# Mutating a minibinder against aspartate 1-decarboxylase

The target was aspartate 1-decarboxylase from Actinomycetes.

Target sequence: MMTGKIHRATITGADLHYVGSVTVDADLLDAADILPGEAVDIVDVTNGARLTTYTIPAERGSGELQINGAAAHLVHKGDIVILIAYGELDDVHARTYTPHVVFVDENNAIIETSDEPGQVPDNATGLVSSGQPFADYRSGYNSSESETTK

Starting binder: SERALAREIFEQRARRLREGKDELQNQIVARYQRRRGVLRRWLREATSPEDREEIRQFLELNEQQYEQDLERLREIFEEGRALLRAKYPGA

The two are predicted to dock like this:
Amino acid sequence: MMTGKIHRATITGADLHYVGSVTVDADLLDAADILPGEAVDIVDVTNGARLTTYTIPAERGSGELQINGAAAHLVHKGDIVILIAYGELDDVHARTYTPHVVFVDENNAIIETSDEPGQVPDNATGLVSSGQPFADYRSGYNSSESETTK
Amino acid sequence: SERALAREIFEQRARRLREGKDELQNQIVARYQRRRGVLRRWLREATSPEDREEIRQFLELNEQQYEQDLERLREIFEEGRALLRAKYPGA
């Protein structure tokens, strides 16, 4: 199951010749509950590429998000990406687990975080029962990937 | 139960950190060995004392970069494990 996400961050650099990894501002990793050295999936919203790599912490507050190694052929500076971390939980705990979703601005500074599974805005009682779970990931608007139409 | 779950998650994430460390270490070693092989070949083929001295300096740099890469890797995984312990203090 998804345990953390950094949503629509901007790639700030690429280093084809470094080891296969992604260098990420440690504040983003903390907010998404991603440990330095853990694996993440990267989904490139700009070009549709998908890959798995390992996180390396960057200076806190730097906004750094750099693709390293062969992945630099697929994901480029300026691309919009989603970083996704996964974990395993038993069925009971998976029903109540809240993924840590981080929303950032154009400088990869944190705008908002969400820690509650399936939580919806206060005015969204109908959303829980409305049947819009397909348009929104079951945690409401904070987990949605459909906002990318640009 | 809650303690047992926390321990299971801790062990799962600790295993993932070890796997990441092993993979990154393999890549660091491979890059070091590849560069060293190229530089040693150039050293054997070089015909001028100036070129040989320059290549020896690159060999020393490659060694220093390798040691720095391994130390950085160690630091990353120490940080990751410390954060893991803080998240699951009962594990």

Every structure and every verdict on binding here came from computation, and none was measured.

## L5T, G20I, R31A and L83W

Our first step, L5T, G20I, R31A and L83W, scored far below the starting design, which remained the reference. The binder could no longer be placed reliably. Its L5 had rested on target H93, R31 had hydrogen-bonded to the backbone of target H17, and L83 had covered target L35 and P36. Binder G20 had grazed target G37 and Y54, so added bulk there or at 83 may have caused crowding.

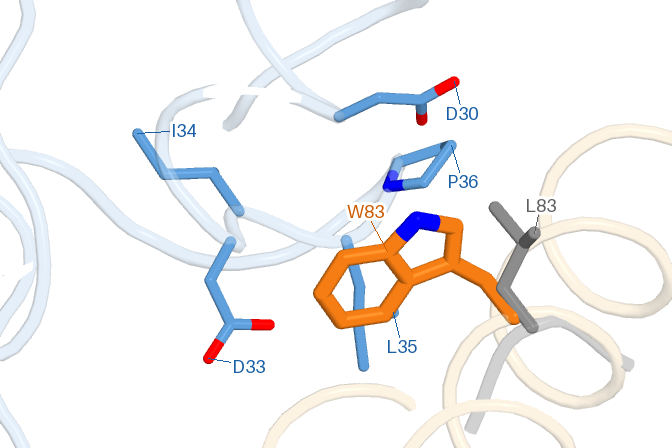
L83W laid onto the earlier pose near target L35 and P36, with the old side chain gray, the new one orange and target residues blue. Only one of the repeated predictions is pictured each time, with dashes for its possible hydrogen bonds; a bond that most other predictions lack is treated as absent in the text.

## Q12T, R13E and L84I

Q12T, R13E and L84I were predicted to be very harmful, leaving no dependable complex. In binder helix 1, Q12 had hydrogen-bonded to the backbone of target E88, while R13 had formed salt bridges with target D33 and E38. Glutamate would face those acids with their own charge, a plausible problem. Binder L84's contact with target L35 was also at stake.

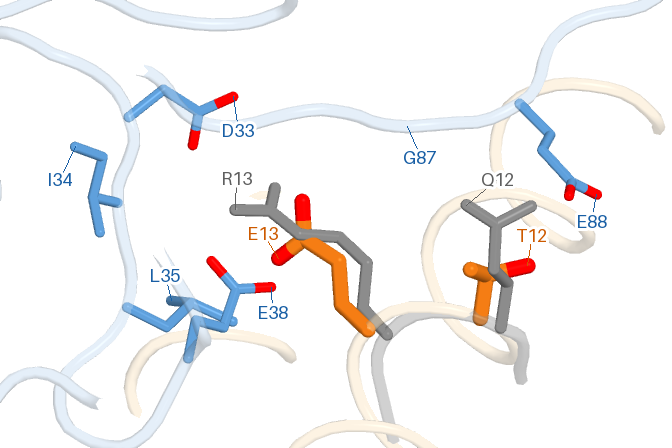
R13E and Q12T overlaid on the earlier pose, with target D33, E38 and E88.

## R13L and L84F

With R13L and L84F, the design fell far below the reference and had no clear placement. Both original residues had touched target L35. Leucine at 13 could offer that neighbor a greasy surface, but could replace neither arginine's salt bridges nor its hydrogen bond to the backbone of target D33.

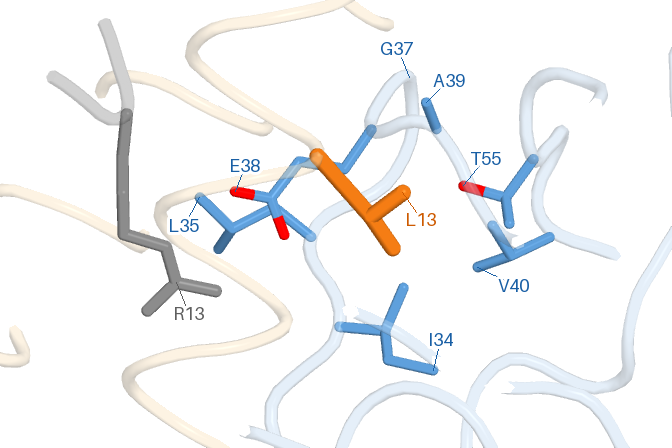
R13L superimposed on the earlier pose, beside target L35 and E38.

## R13Y and G80H

The prediction for R13Y with G80H was strongly harmful, and the binding geometry became uncertain. Tyrosine can donate a hydrogen bond but lacks arginine's charge. Binder G80, in helix 2, had just brushed target L35 and P36, where a histidine ring may not have fitted.

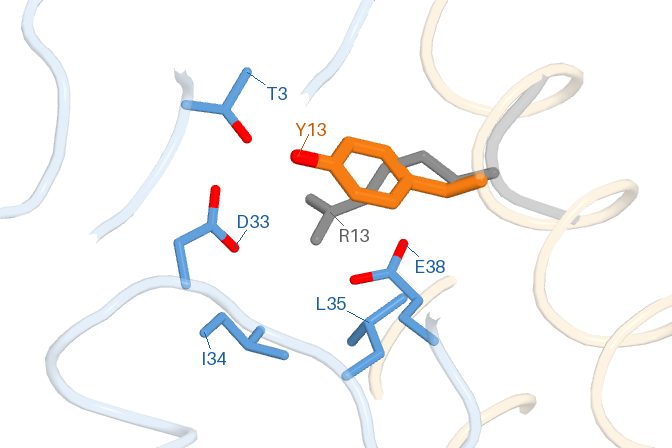
R13Y on the earlier pose, with target D33, L35 and E38.

## Q27S, I28V, E79D and K87I

Q27S, I28V, E79D and K87I together scored far lower, without a trustworthy arrangement. The first three shortened binder side chains: Q27 had contacted target V19 and the G20 backbone, I28 had skimmed V19, and E79 had leaned on target P36. The last removed a salt bridge to target D33. Any of these changes could have contributed.

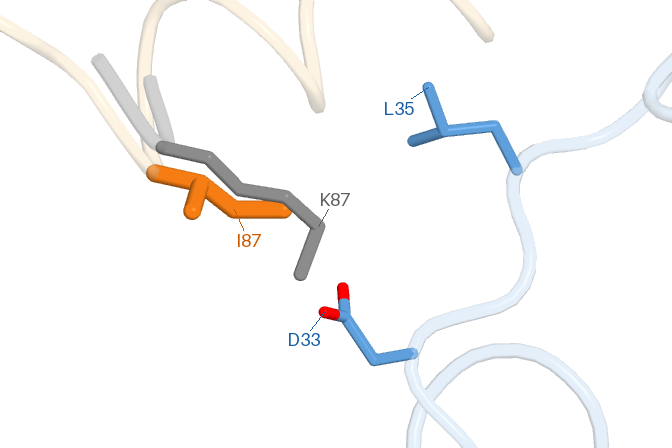
K87I beside target D33 and L35.

## I9R, R13V, R16T and D69S

Next, I9R, R13V, R16T and D69S were predicted to do great harm, and no convincing complex emerged. A charge replaced binder I9 against hydrophobic target L89, valine gave up R13's salt bridges, and threonine probably lacked R16's reach to the backbone of target Y86. Binder D69 had only grazed target Y18.

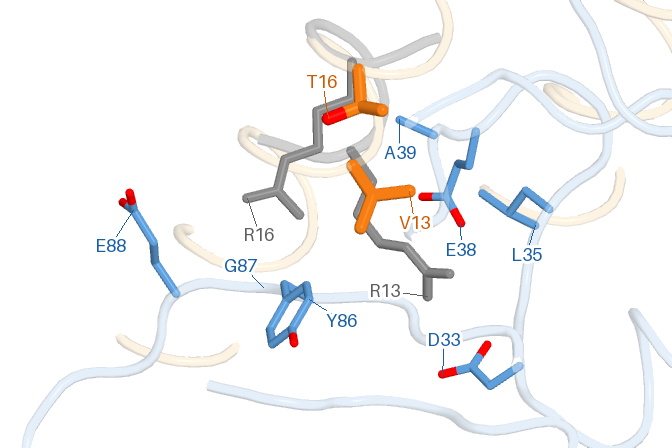
R13V and R16T laid over the earlier pose, near target D33, E38 and Y86.

## L5F and L61D

L5F and L61D scored above the reference, and both were carried forward. Near the start of binder helix 1, leucine had touched target H93, whereas phenylalanine reached target L89 as well. A broad aromatic ring suits a surface made of leucine and histidine. Binder position 61 had no stable target contact before or after, making F5 the likelier contributor, although it was not tested alone.

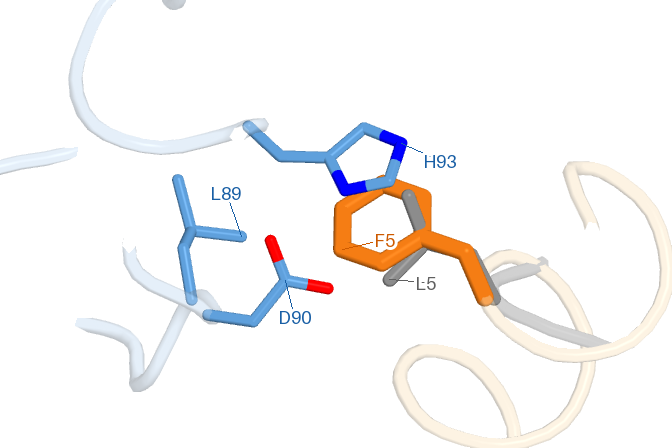
L5F with target L89, D90 and H93.

## R16V, R35H and L84I

R16V, R35H and L84I landed far below the new reference. Binder V16 touched target E38 in place of arginine's hydrogen bond to the target Y86 backbone. Binder position 35 lost its faint contact with target H17, while I84 still met target L35. The binder also shifted, separating its F5 from target L89 and its L17 from target G37 and E38. That wider loss of packing may explain the drop.

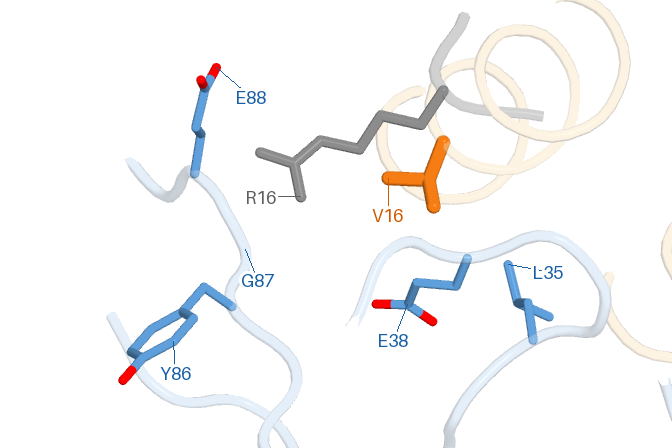
R16V among target E38, Y86 and E88.

## R16G, L24M, Q27D and D69E

The combination of R16G, L24M, Q27D and D69E was predicted to be helpful and became the reference. Binder L24 had touched target Y54, and the longer, flexible methionine added target V19 and I56. Binder I28 now settled against V19 too. Binder D27 preserved the contact with V19 and the hydrogen bond to the target G20 backbone, while E69 remained marginal at target Y18.

Notice that glycine at 16 surrendered the bond to target Y86, so that bond was dispensable here. Broader hydrophobic packing plausibly drove the gain.

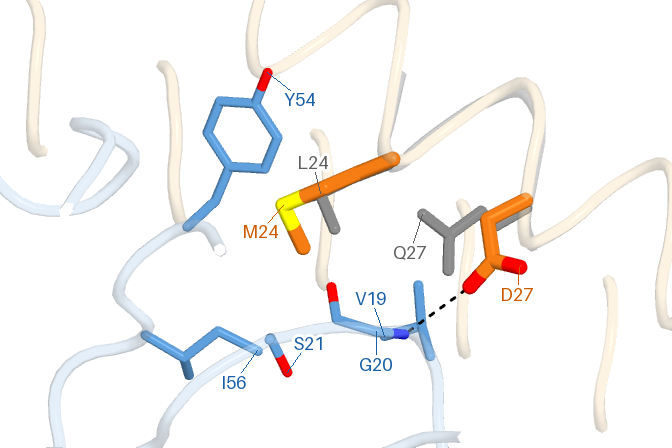
L24M and Q27D with target V19, G20, Y54 and I56.

## R13M, E23G, I28L and E79N

For R13M, E23G, I28L and E79N, the score was far below the reference, and the binder's position was unresolved. Methionine is long and flexible like arginine but cannot form salt bridges. Glycine removed the side chain lying against target Y54, and the other mutations altered residues touching target V19 and P36.

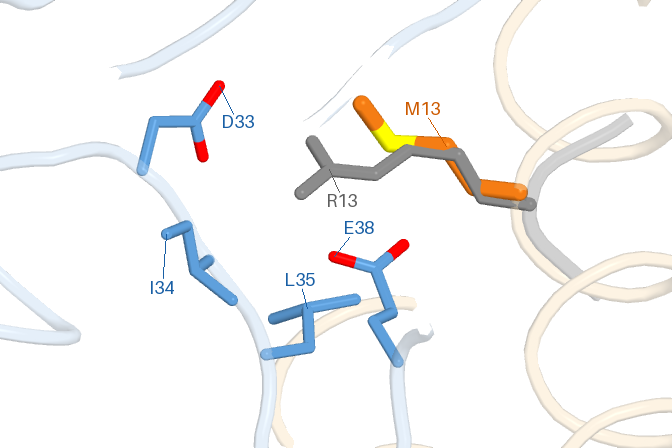
R13M placed on the earlier pose, near target D33 and E38.

## R13Q and L83D

R13Q and L83D were predicted to be severely harmful, with no reliable docking. Glutamine retained hydrogen-bonding ability without the positive charge, and aspartate put an acid where binder L83 had covered target P36. Both made the binder more negative near an acidic patch, which may have disfavored the complex.

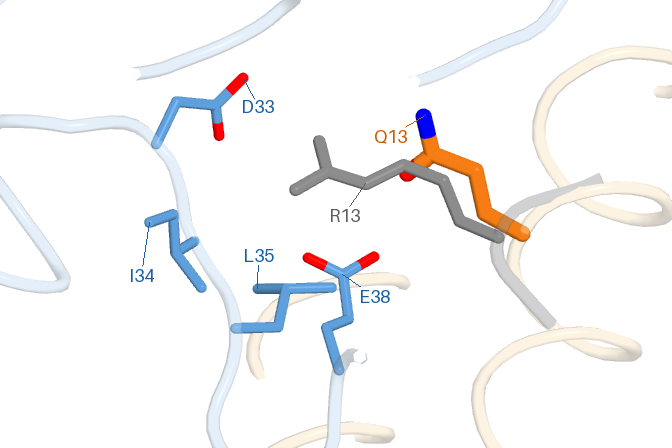
R13Q overlaid on the earlier pose, with target D33, L35 and E38.

## E23D, Q65R and F77M

E23D, Q65R and F77M lifted the score above the reference, so all three were kept. Binder D23 still lay against target Y54, and M77 against target G37. In helix 2, Q65 had scarcely reached target H17, but the longer arginine hydrogen-bonded to its backbone. Binder R31 meanwhile switched from that residue to the backbone of target L16. Holding this loop from both helices may have helped, though no mutation was isolated.

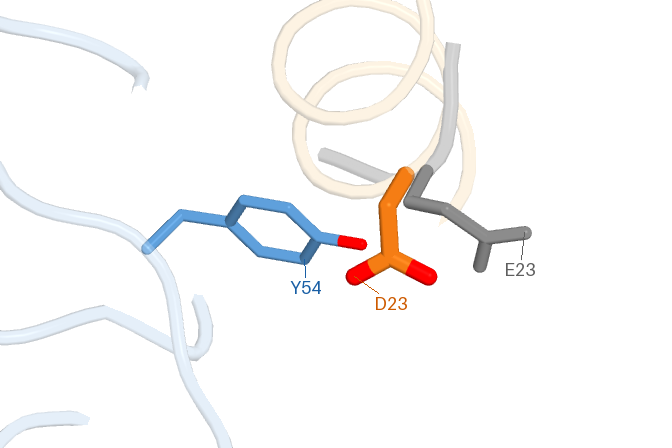
E23D next to target Y54.

## F5L, R72N and L83Y

A large drop below the reference followed F5L, R72N and L83Y. Leucine at 5 kept target H93 but lost L89. Binder R72 had hydrogen-bonded to the target P57 backbone, whereas the shorter asparagine merely brushed target Y18. Tyrosine at 83 retained target L35 but lost P36. Binder M24 also left target I56, and binder K87 lost its packing against L35, suggesting a loosening across the interface.

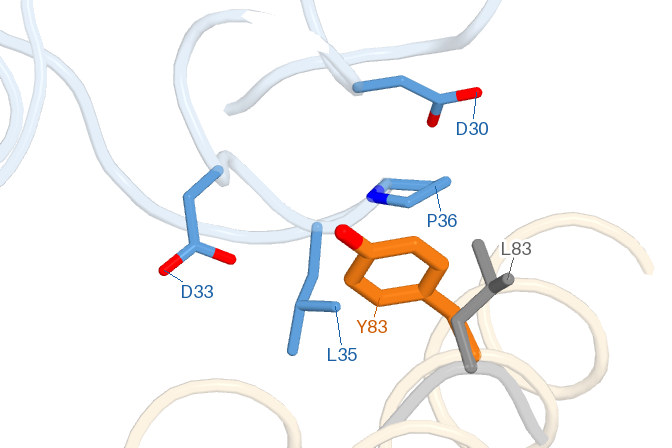
L83Y near target D33, L35 and P36.

## M24L, I28T, R65H and E69R

M24L, I28T, R65H and E69R were predicted to be highly harmful and gave no credible placement. Leucine had previously covered less target surface than methionine, and threonine brought polarity against target V19. Histidine may have been too short to reach the target H17 backbone. The charge reversal at binder 69, near target Y18, could not be judged separately.

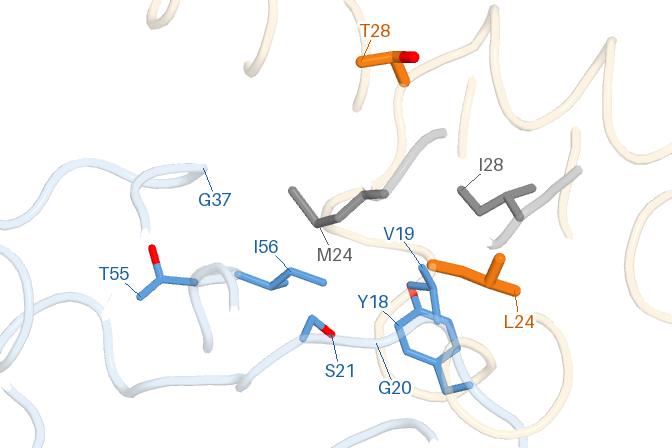
M24L and I28T laid onto the earlier pose, with target V19, G20 and I56.

## F5L, D27L, R65Q and G80Y

The variant carrying F5L, D27L, R65Q and G80Y scored far below the reference and had no well-defined complex. Two mutations restored starting residues, which had made a workable interface before, so suspicion fell more on the others. Leucine at 27 could not supply a side-chain hydrogen bond to target G20, and tyrosine at 80 may have collided with target L35 and P36.

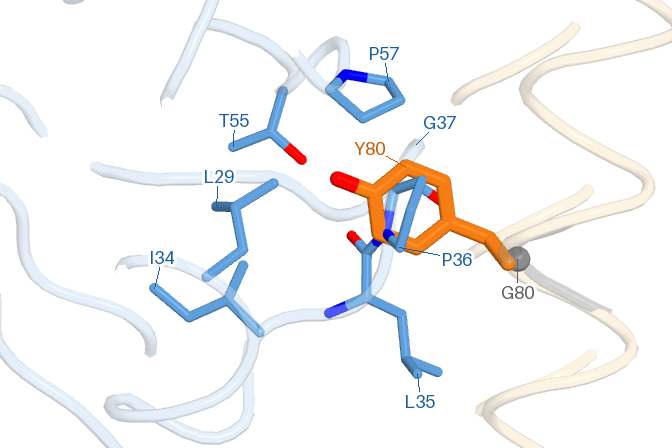
G80Y superimposed on the earlier pose, near target L35, P36 and G37.

## L17N and R31K

Great harm was predicted for L17N with R31K, and the binder lost any dependable orientation. Its L17 had nestled against target L35, G37 and E38, where polar asparagine would probably pack less well. Lysine kept R31's charge but lacked its branched hydrogen-bonding tip, perhaps weakening the hold on the target L16 backbone.

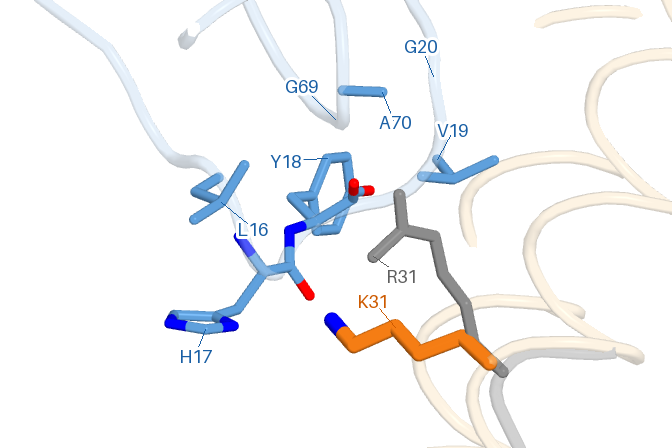
R31K on the earlier pose, beside target L16, H17 and Y18.

## E19K, E79N and L84I

E19K, E79N and L84I also scored far below the reference. Binder position 19 still only skimmed target Y54, and I84 still touched target L35. Asparagine at 79 lost the contact with target P36, and binder M77 came away from target G37. These modest changes did not fully explain so large a fall.

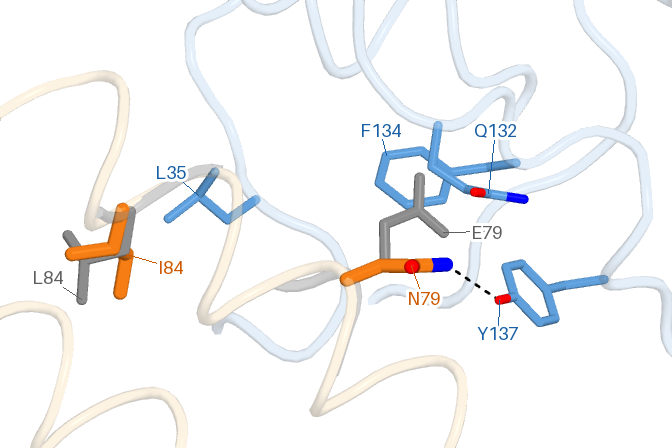
E79N and L84I, with the old binder laid onto the new pose, near target L35, Q132, F134 and Y137.

## F5S, R13I and R65D

F5S, R13I and R65D were predicted to be very harmful, leaving the complex undetermined. Serine removed the ring against target L89 and H93, and isoleucine could not pair with target D33 and E38. Aspartate was ill suited to replace arginine as a hydrogen-bond donor to the target H17 backbone.

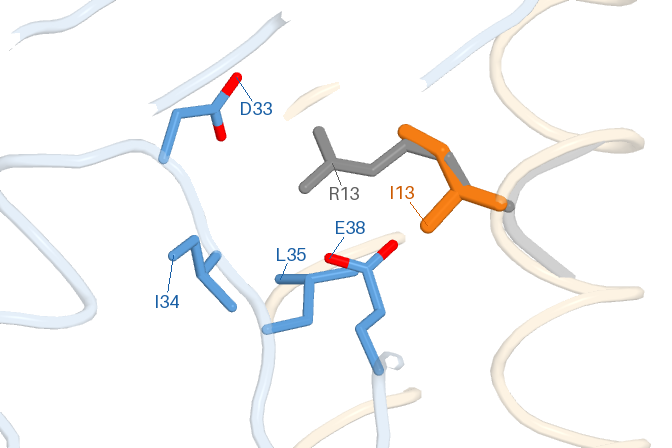
R13I overlaid on the earlier pose, among target D33, L35 and E38.

## What the predictions favor

The best design emerged from the E23D, Q65R and F77M step and also carried L5F, L61D, R16G, L24M, Q27D and D69E. It scored far above the start, with a confidently predicted interface.

Final binder: SERAFAREIFEQRARGLREGKDDMQNDIVARYQRRRGVLRRWLREATSPEDREEIRQFLEDNEQRYEQELERLREIMEEGRALLRAKYPGA

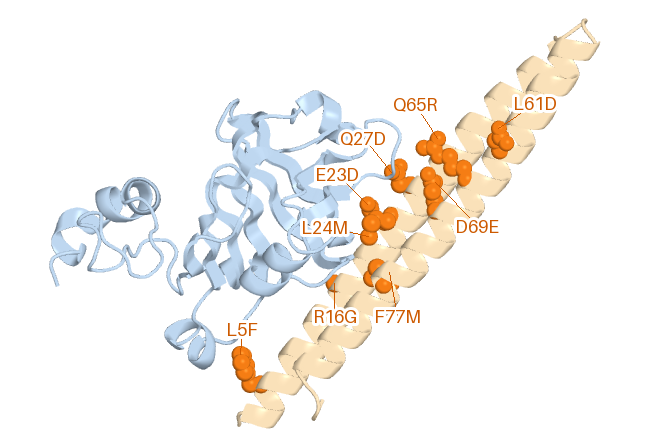
The final complex, with the target pale blue, the binder pale orange and side chains that differ from the start as orange spheres.

Because mutations always came in groups, each positional preference is an inference. The clearest was for arginine at binder 13, facing target D33 and E38, with K87 also pairing with D33. Every variant that replaced R13, whether with an acidic, polar or hydrophobic residue, lost a reliable placement.

The predictions favored hydrophobic cover for target residues L35 to G37, supplied by binder L17, I76, M77, L83 and L84, with E79 resting on target P36. They also favored an aromatic residue at binder 5 over target L89 and H93, supported by binder I9, and flexible methionine at 24 across target V19, Y54 and I56, supported by binder I28.

The target's exposed backbone suited polar side chains of sufficient reach. Binder Q12 met target E88, binder D27 met target G20, and binder arginines 31, 65 and 72 met target L16, H17 and P57, respectively.

The predictions argued against removing positive charge opposite the target's acids, putting polar groups at binder 9, 17 or 83, replacing binder L84 with isoleucine or phenylalanine, and adding bulk at binder G20, G80 or L83.